# Side-chain swaps in a minibinder against a DUF2808 protein

The target is a bacterial DUF2808 domain-containing protein.

Target sequence: MFKIAKKFTFNLKILRFFLIPTILVSTPFFNYIQEAKAGLEFQWNQNSSFRKLKWFQKENKRKYRNTIYFFFRPSDRKTDILKINLAIPKTFKSTLNNEKISFCKVRIGGFESRTKCLEDIPADFEIKTDESGLRSLDIYPYSPIPSNKDSYAIVFKIFNPKRSGLYQFHSFVQPKGKSFSSYLGSWTIVID

Starting minibinder: GKIYVSKDVDASVASLAEAVRKSGATQEEADDIAKEAKEDRDVFRAYLIFFRMNLGYEIVYLN

The two are predicted to dock like this:
Amino acid sequence: MFKIAKKFTFNLKILRFFLIPTILVSTPFFNYIQEAKAGLEFQWNQNSSFRKLKWFQKENKRKYRNTIYFFFRPSDRKTDILKINLAIPKTFKSTLNNEKISFCKVRIGGFESRTKCLEDIPADFEIKTDESGLRSLDIYPYSPIPSNKDSYAIVFKIFNPKRSGLYQFHSFVQPKGKSFSSYLGSWTIVID
Amino acid sequence: GKIYVSKDVDASVASLAEAVRKSGATQEEADDIAKEAKEDRDVFRAYLIFFRMNLGYEIVYLN
């Protein structure tokens, strides 16, 4: 065993020399990545962090059949919710109709359990499309969504869009006791 | 209705806040929305989409 221990020690010294040059080479990449954006938003923060909402999907491959869960956790809301609005990005070309959309009380999955709807929540669904192809979904639950310990989800059962990418969906809710809807947060769905 | 968007953040947010008030919100609700939209460009943009899609607003970009 003496030869192996001697070779191992010598290899550690060689490995130290390789690590130092690697660190120096990576510095230019950081400077390149920090390029500033220009345009309308030069007076706003460039890389704002909108509120990120939790989501899950069964299938991330483009064009494949998928089930997407858009979660509303207890921590995402402070009041009962009267109405939900979802802005659907124009690039999300999947066919949507009322038969492919549901709203449910949900168990959020983890290592030992799968995500699933526990109870369908009765609601009316309305999909609007403007002339540019941008879509909006309104959800009108028959009773207010309570501010309790339960999680809820919008559920899409769809074919994924043709193009790989990030698809950002914006959520607005009308809280109980308010006369107008306010931004809740956004989901960024990854299709590969 | 119309919302005017320019390089002037305060003017752009004020235009959004006026649209919120005209759409039936209280002044307090409009002020809360304006504060959030001023702090986060993506929130401001999300509200523009909301007004366009749900309330029929035109978004007018100024230089």
């Amino acid at each position: 065993m003496f030869k192996i221990a001697k070779k191992f020690t010598f290899n550690l010294k060689i490995l130290r020399f390789f690590l130092i040059p690697t660190i120096l080479v990576s510095t230019p990449f950081f400077n390149y990545i920090q390029e500033a954006k220009a345009g309308l938003e030069f007076q706003w923060n460039q890389n704002s962090s909108f509120r990120k909402l939790k989501w899950f999907q069964k299938e991330n491959k483009r064009k494949y059949r998928n089930t997407i869960y858009f979660f509303f956790r207890p921590s995402d809301r402070k009041t009962d919710i009267l109405k939900i609005n979802l802005a659907i990005p124009k690039t999300f070309k999947s066919t949507l109709n009322n038969e492919k959309i549901s709203f449910c009380k949900v168990r959020i999955g983890g290592f030992e359990s799968r995500t699933k709807c526990l109870e369908d929540i009765p609601a009316d669904f309305e999909i609007k499309t403007d002339e540019s192809g941008l879509r909006s979904l309104d959800i009108y639950p028959y009773s207010p969504i309570p501010s309790n310990k339960d999680s809820y989800a919008i559920v899409f059962k769809i074919f994924n869009p043709k193009r790989s990418g990030l698809y950002q969906f914006h959520s607005f809710v009308q809280p109980k006791g308010k006369s107008f809807s306010s931004y809740l947060g956004s989901w960024t769905i990854v299709i590969d | 209705g119309k919302i005017y968007v320019s390089k002037d953040v305060d003017a752009s947010v004020a235009s959004l806040a006026e649209a919120v008030r005209k759409s039936g919100a209280t002044q307090e609700e409009a002020d809360d929305i304006a504060k959030e939209a001023k702090e986060d460009r993506d929130v401001f943009r999300a509200y523009l989409i909301f007004f366009r899609m749900n309330l029929g607003y035109e978004i007018v970009y100024l230089n």

All structures and binding outcomes here are computed predictions, not laboratory measurements.

## Step 1: S12V

The starting design is the first baseline. Its Ser12, in helix 1, only grazes target Trp44 and is swapped for valine. In terms of predicted binding, S12V is a step backward from the baseline, and it is dropped.

Val12 does rest against Trp44, but the hydrogen bond from the backbone of binder Val9 to target Gln43 disappears, as does the packing of binder Arg41 against target Glu41. The larger side chain may nudge its neighbours out of position.

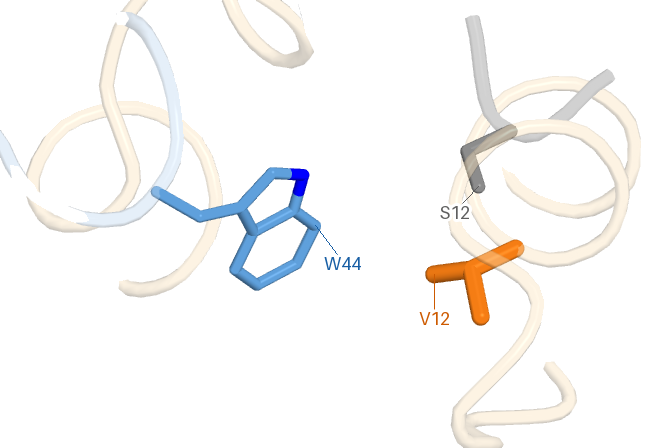
S12V beside target Trp44, with the old side chain in gray, the new one in orange and the target residue in blue. Only one of the repeated predictions is pictured each time, with dashes for its possible hydrogen bonds; the text goes by what most predictions agree on, which may be fewer bonds.

## Step 2: Y47L

Binder Tyr47, in helix 3, lies against target Phe172, Ser182 and Tyr183 and hydrogen-bonds to the Tyr183 backbone. For the variant with leucine here, the interface is predicted to bind far worse, so the baseline stands.

Leu47 reaches only Phe172, and the backbones of binder Lys7 and Val9 lose their bonds to target Gln43. Leucine is hydrophobic, but it probably cannot replace a ring that spans these strand residues and carries a hydroxyl at its tip.

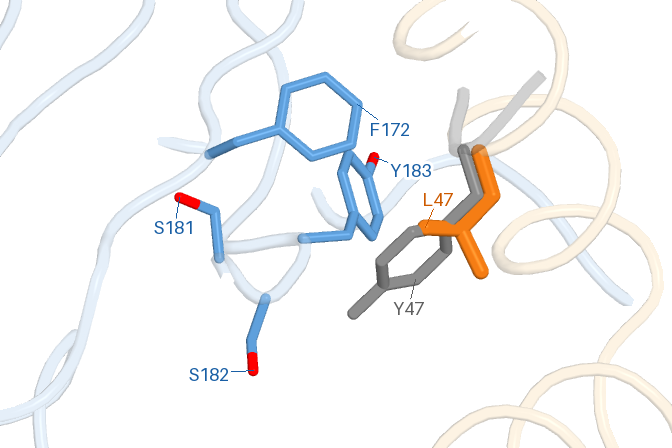
Y47L with target Phe172, Ser181, Ser182 and Tyr183.

## Step 3: R45K

Binder Arg45, in helix 3, has no lasting contact with the target and becomes lysine. Once R45K is made, the modelled interaction is preserved at about the baseline level. The swap is not carried forward.

Lys45 finds no steady partner either, so exchanging these positive side chains likely matters little. The same neighbouring contacts vanish as in step 1, which suggests that their loss alone does not explain that setback.

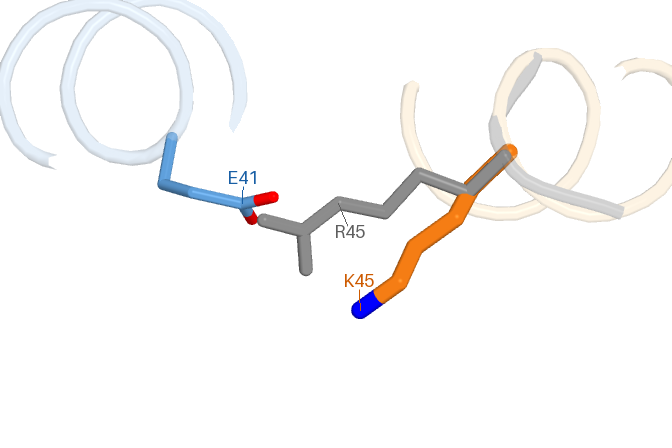
R45K with target Glu41.

## Step 4: S12I

Isoleucine replaces binder Ser12, the helix 1 residue at the fringe of target Trp44. Of the baseline and the S12I variant, the better predicted binder is the baseline, and serine stays.

Ile12 packs against Trp44, while binder Lys7 and Val9 lose their backbone bonds to target Gln43. Both valine and isoleucine add contact yet fare worse. Their branching near the backbone may suit this helical site poorly, though the contacts do not settle the cause.

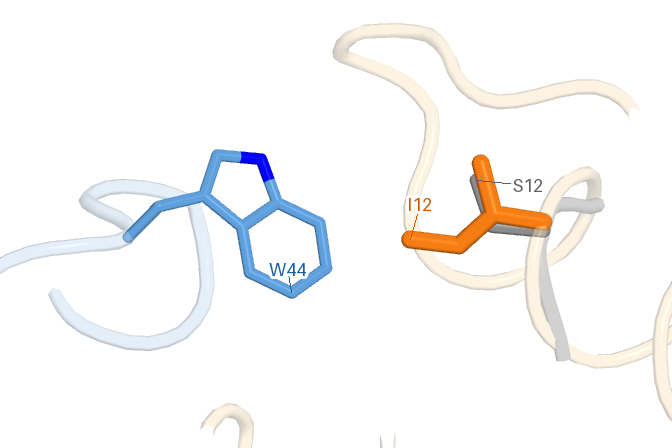
S12I with target Trp44.

## Step 5: Y47K

Lysine takes the place of binder Tyr47, whose ring covers target Phe172, Ser182 and Tyr183. What Y47K does to predicted binding is weaken it greatly, and the swap is discarded.

The variant cannot be placed reliably on the target, so its contacts are unknown. A flexible, charged chain is plausibly a poor match for this largely aromatic patch.

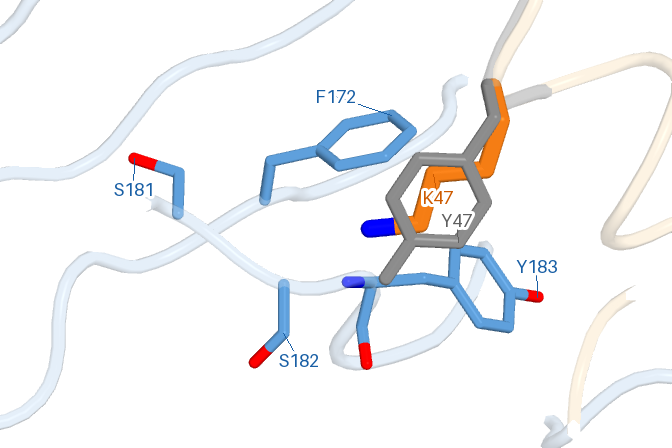
Y47K, laid onto the baseline's pose, with target Phe172, Ser181, Ser182 and Tyr183.

## Step 6: D40T/Y47A

Binder Asp40, in the loop before helix 3, touches target Ser48 and hydrogen-bonds to it and to the backbone of target Phe50. It becomes threonine, while binder Tyr47, over target Phe172 and Tyr183, becomes alanine. In terms of computed binding, D40T/Y47A is a large step backward, and neither swap is kept.

Thr40 only skims target Trp44, Ser48, Ser49 and Phe50, and Ala47 hardly reaches Phe172. The salt bridge from binder Arg41 to target Glu41 also breaks. Losing the tyrosine could be enough, given the earlier swaps there, but the share of each change is unresolved.

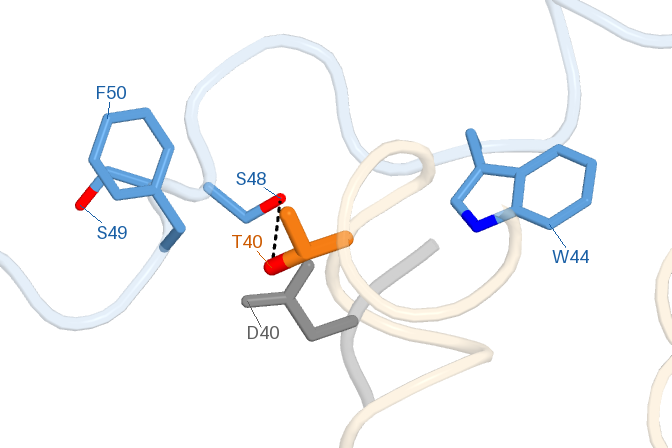
D40T with target Trp44, Ser48, Ser49 and Phe50.

## Step 7: V43Y

Binder Val43, early in helix 3, sits against target Tyr183 and is swapped for tyrosine. For the V43Y variant, the interface is expected to bind worse than the baseline's, so valine remains.

Tyr43 keeps the Tyr183 contact and extends to target Arg51. However, binder Asp40 no longer packs against target Ser48, and binder Val9 loses its bond to target Gln43. Making room for the ring may disturb the nearby loop.

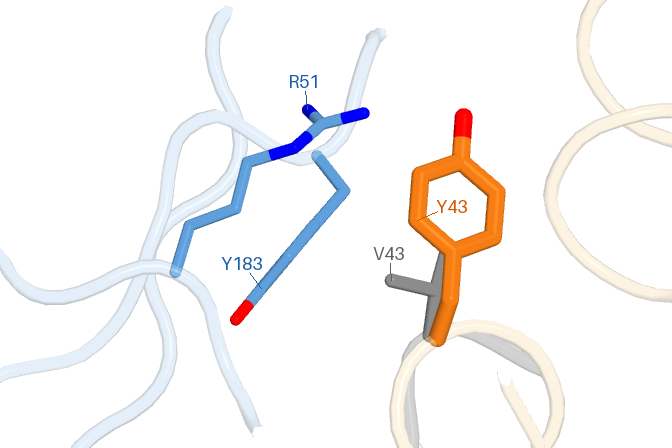
V43Y with target Arg51 and Tyr183.

## Step 8: F50L

The binder's own Phe50, in helix 3, contacts target Asn85, Phe172, Phe180 and Ser181. Once it is swapped for leucine, the predicted interaction is undermined, and the baseline is unchanged.

Leu50 holds Asn85 and Phe172 but gives up Phe180 and Ser181, and the binder's contacts from Lys7 and Val9 to target Gln43 go too. Binder Glu36 newly touches target Tyr183 and binder Asn54 bonds to target Asp138, but these gains apparently cannot make up for the broad phenyl ring.

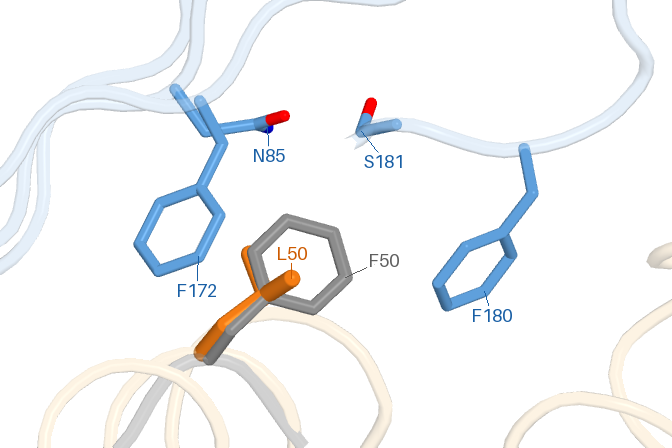
F50L with target Asn85, Phe172, Phe180 and Ser181.

## Step 9: R41M

Binder Arg41, at the start of helix 3, leans on target Trp44 and Glu41 and forms a salt bridge with the latter. Of the baseline and the methionine variant, neither is predicted to be the better binder, so arginine stays.

Met41 keeps the Trp44 contact without the salt bridge. That charge pair seems to contribute little, perhaps because water competes for it.

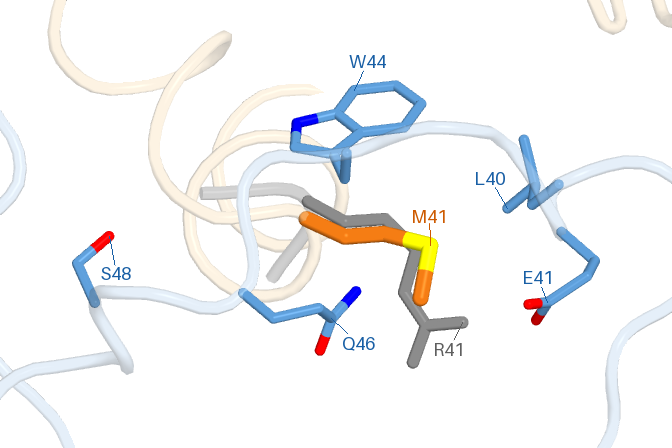
R41M with target Leu40, Glu41, Trp44, Gln46 and Ser48.

## Step 10: A46S

Binder Ala46, in helix 3, nestles among target His170, Phe172 and Tyr183 and becomes serine. What A46S does to modelled binding is weaken it, and the swap is set aside.

Ser46 hydrogen-bonds to His170 and still touches the other rings, while binder Lys7 and Val9 lose their bonds to target Gln43. Stripping water from a hydroxyl in this aromatic pocket probably costs more than the new bond returns.

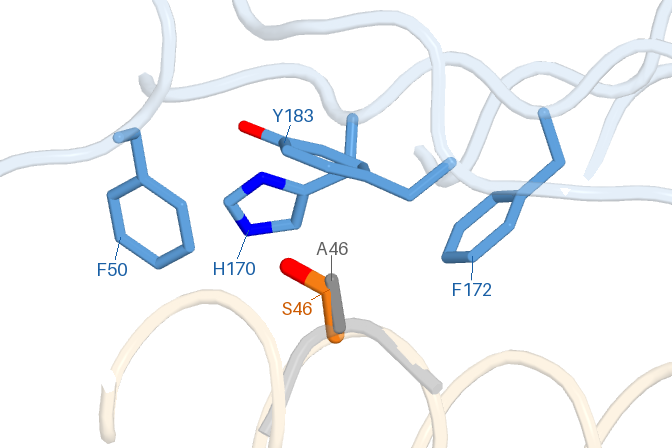
A46S with target Phe50, His170, Phe172 and Tyr183.

## Step 11: Y47I

Isoleucine replaces binder Tyr47, the partner of target Phe172, Ser182 and Tyr183. In terms of predicted binding, Y47I falls far behind the baseline, and tyrosine is retained.

Ile47 makes only glancing contact with Phe172, and neighbouring binder Ala46 comes away from target His170 and Phe172. The tyrosine may therefore help seat this whole turn of helix 3.

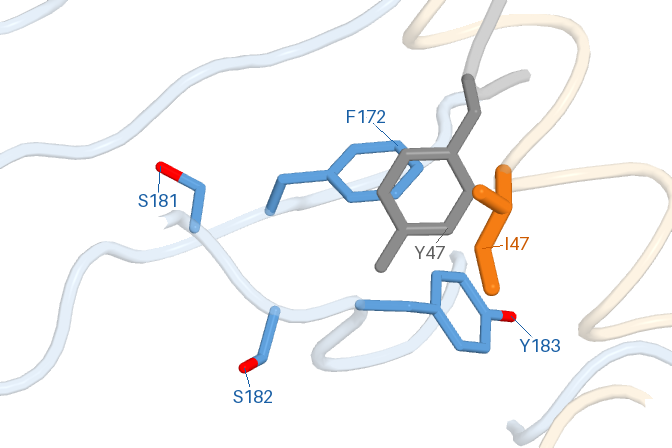
Y47I with target Phe172, Ser181, Ser182 and Tyr183.

## Step 12: D42K/N54E

Both swaps lie in binder helix 3. Asp42, which rests on target Phe50, becomes lysine, and Asn54, which hydrogen-bonds to target Asn85 and Lys128, becomes glutamate. For the D42K/N54E variant, the interface is predicted to bind better, and it becomes the baseline.

Lys42 still rests on target Phe50. Glu54 forms salt bridges with target Lys83 and Lys128, hydrogen-bonds to Asn85 and Ser136, and packs against Asn85. The target lysines plausibly outweigh repulsion from nearby target Asp138, although the gain cannot be assigned to either swap alone. It comes despite binder Lys7 and Val9 losing their bonds to target Gln43, so those bonds look dispensable.

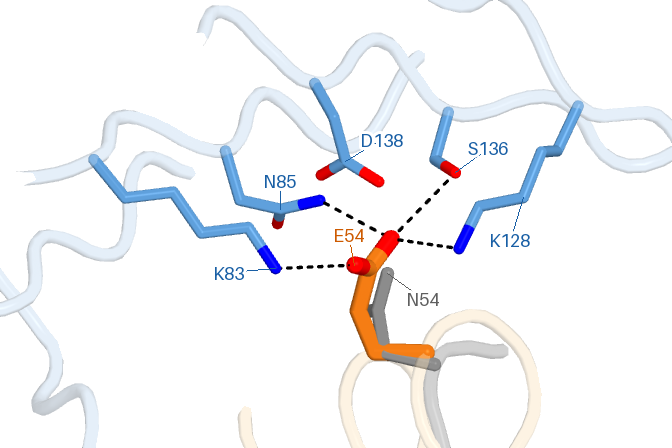
N54E with target Lys83, Asn85, Lys128, Ser136 and Asp138.

## Step 13: D8S

Binder Asp8, in the loop before helix 1, has no consistent target partner and becomes serine. Once D8S is made, the computed interaction stays much as in the new baseline, and the swap is not adopted.

Ser8 brushes target Leu40, while binder Val9 stops packing against it. This edge of the interface seems to bear little load.

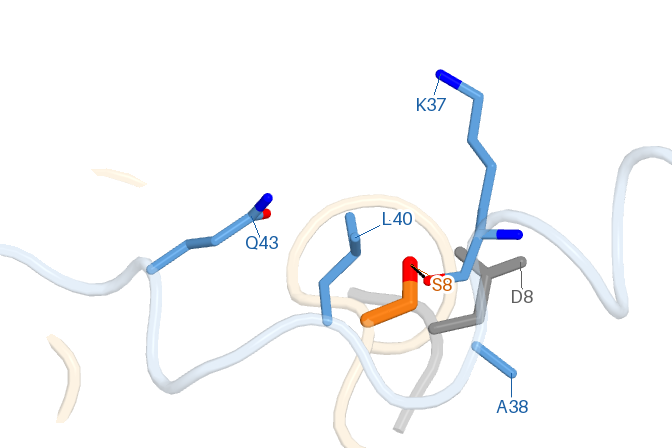
D8S with target Lys37, Ala38, Leu40 and Gln43.

## Step 14: K7D/E54N

Binder Lys7, a loop residue in faint contact with target Ala36, Leu40 and Gln43, becomes aspartate. Binder Glu54, paired with target Lys83 and Lys128, returns to asparagine. Of the baseline and the K7D/E54N variant, the baseline is expected to bind better, and it is kept.

Asp7 lightly touches Leu40 and Gln43. Asn54 hydrogen-bonds to target Asn85 and Lys128 but lacks the salt bridges and the bond to target Ser136. This fits a useful role for negative charge at position 54, though the accompanying K7D prevents a clean test.

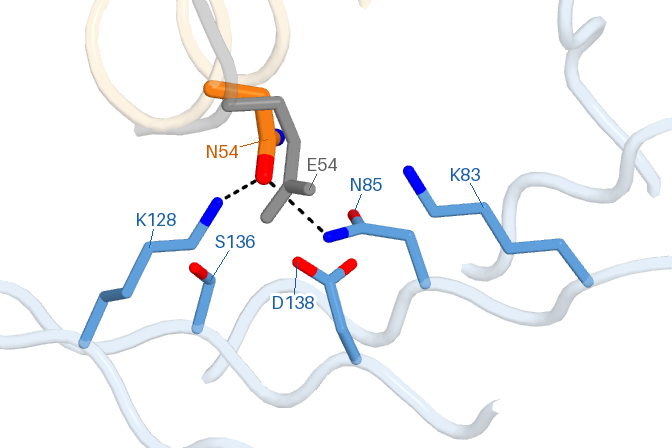
E54N with target Lys83, Asn85, Lys128, Ser136 and Asp138.

## Step 15: D40N

In the current baseline, binder loop residue Asp40 hydrogen-bonds to target Ser48. Asparagine has a similar shape without the charge. What D40N does to predicted binding is strengthen it, and the swap joins the baseline.

Asn40 lies against Ser48 and bonds to the backbone of target Ser49, and binder Lys42 now packs against both serines. An amide can donate a hydrogen bond where a carboxylate cannot, which may let the two loops fit more closely.

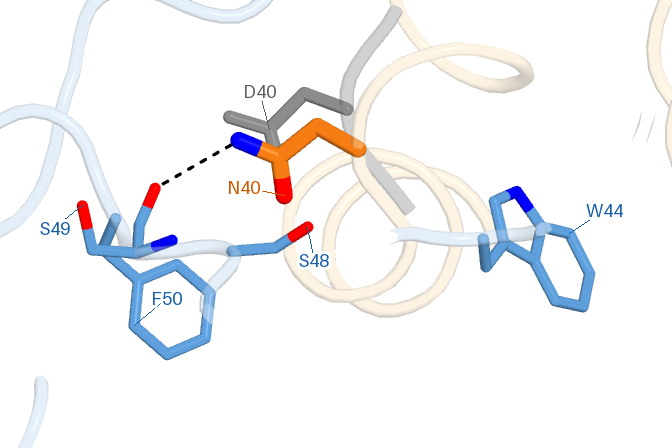
D40N with target Trp44, Ser48, Ser49 and Phe50.

## Step 16: E29A

Binder Glu29, in helix 2, lies along target Lys178 and Ser179 and hydrogen-bonds to the side chain and backbone of Ser179. It is swapped for alanine. In terms of modelled binding, E29A is a step backward from the baseline, so glutamate stays.

Ala29 has no stable contact with the target. A new bond from the backbone of binder Met53 to target Lys128 apparently does not compensate for letting go of the Ser179 loop.

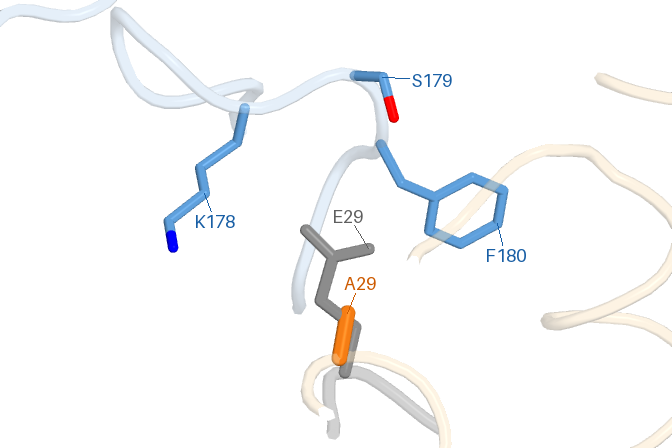
E29A with target Lys178, Ser179 and Phe180.

## The D40N/D42K/N54E design

The best design in the series carries D40N/D42K/N54E. It is predicted to bind far better than the start, and its interface is modelled with confidence.

Final sequence: GKIYVSKDVDASVASLAEAVRKSGATQEEADDIAKEAKENRKVFRAYLIFFRMELGYEIVYLN

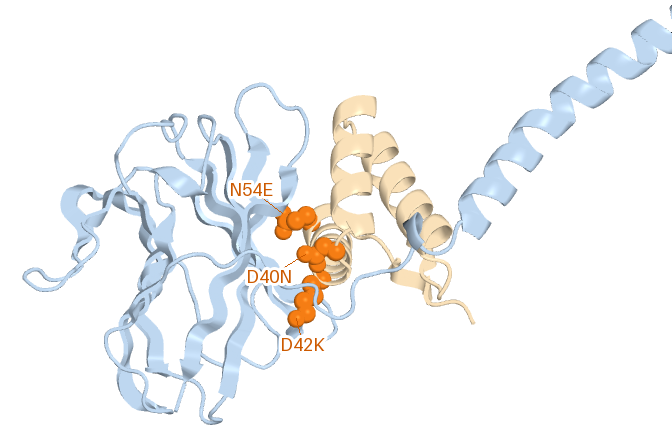
The whole final complex, with the target in pale blue, the binder in pale orange and the side chains changed by D40N/D42K/N54E as orange spheres.

## What this target wants from a binder

The predictions favor a helix 3 that fits closely against the target's aromatic strand residues His170, Phe172 and Tyr183. Binder Tyr47 is the most sensitive position tested: leucine, isoleucine and lysine each bring a large predicted loss. Around it, the binder does better with a full ring at Phe50, a small nonpolar Ala46 and a compact Val43. Binder Val20, Ile33, Phe51 and Leu55 surround target Phe180 in the model, but none of them is varied here.

Around that core, the predictions favor well-matched polar groups on the binder: Glu29 reaching target Ser179, and the neutral amide of Asn40 at target Ser48 and Ser49. Binder Glu54, facing target Lys83 and Lys128, is favored together with Lys42, and their separate contributions remain unknown. Binder positions 8, 41 and 45 tolerate the swaps tried without gaining from them.

The predictions argue against removing the rings at binder positions 47 and 50, shortening Glu29, placing a hydroxyl at 46, or adding a ring at 43 or branched bulk at 12. The last three all create a new contact yet lower predicted binding, so an added contact is not sufficient reason to keep a swap.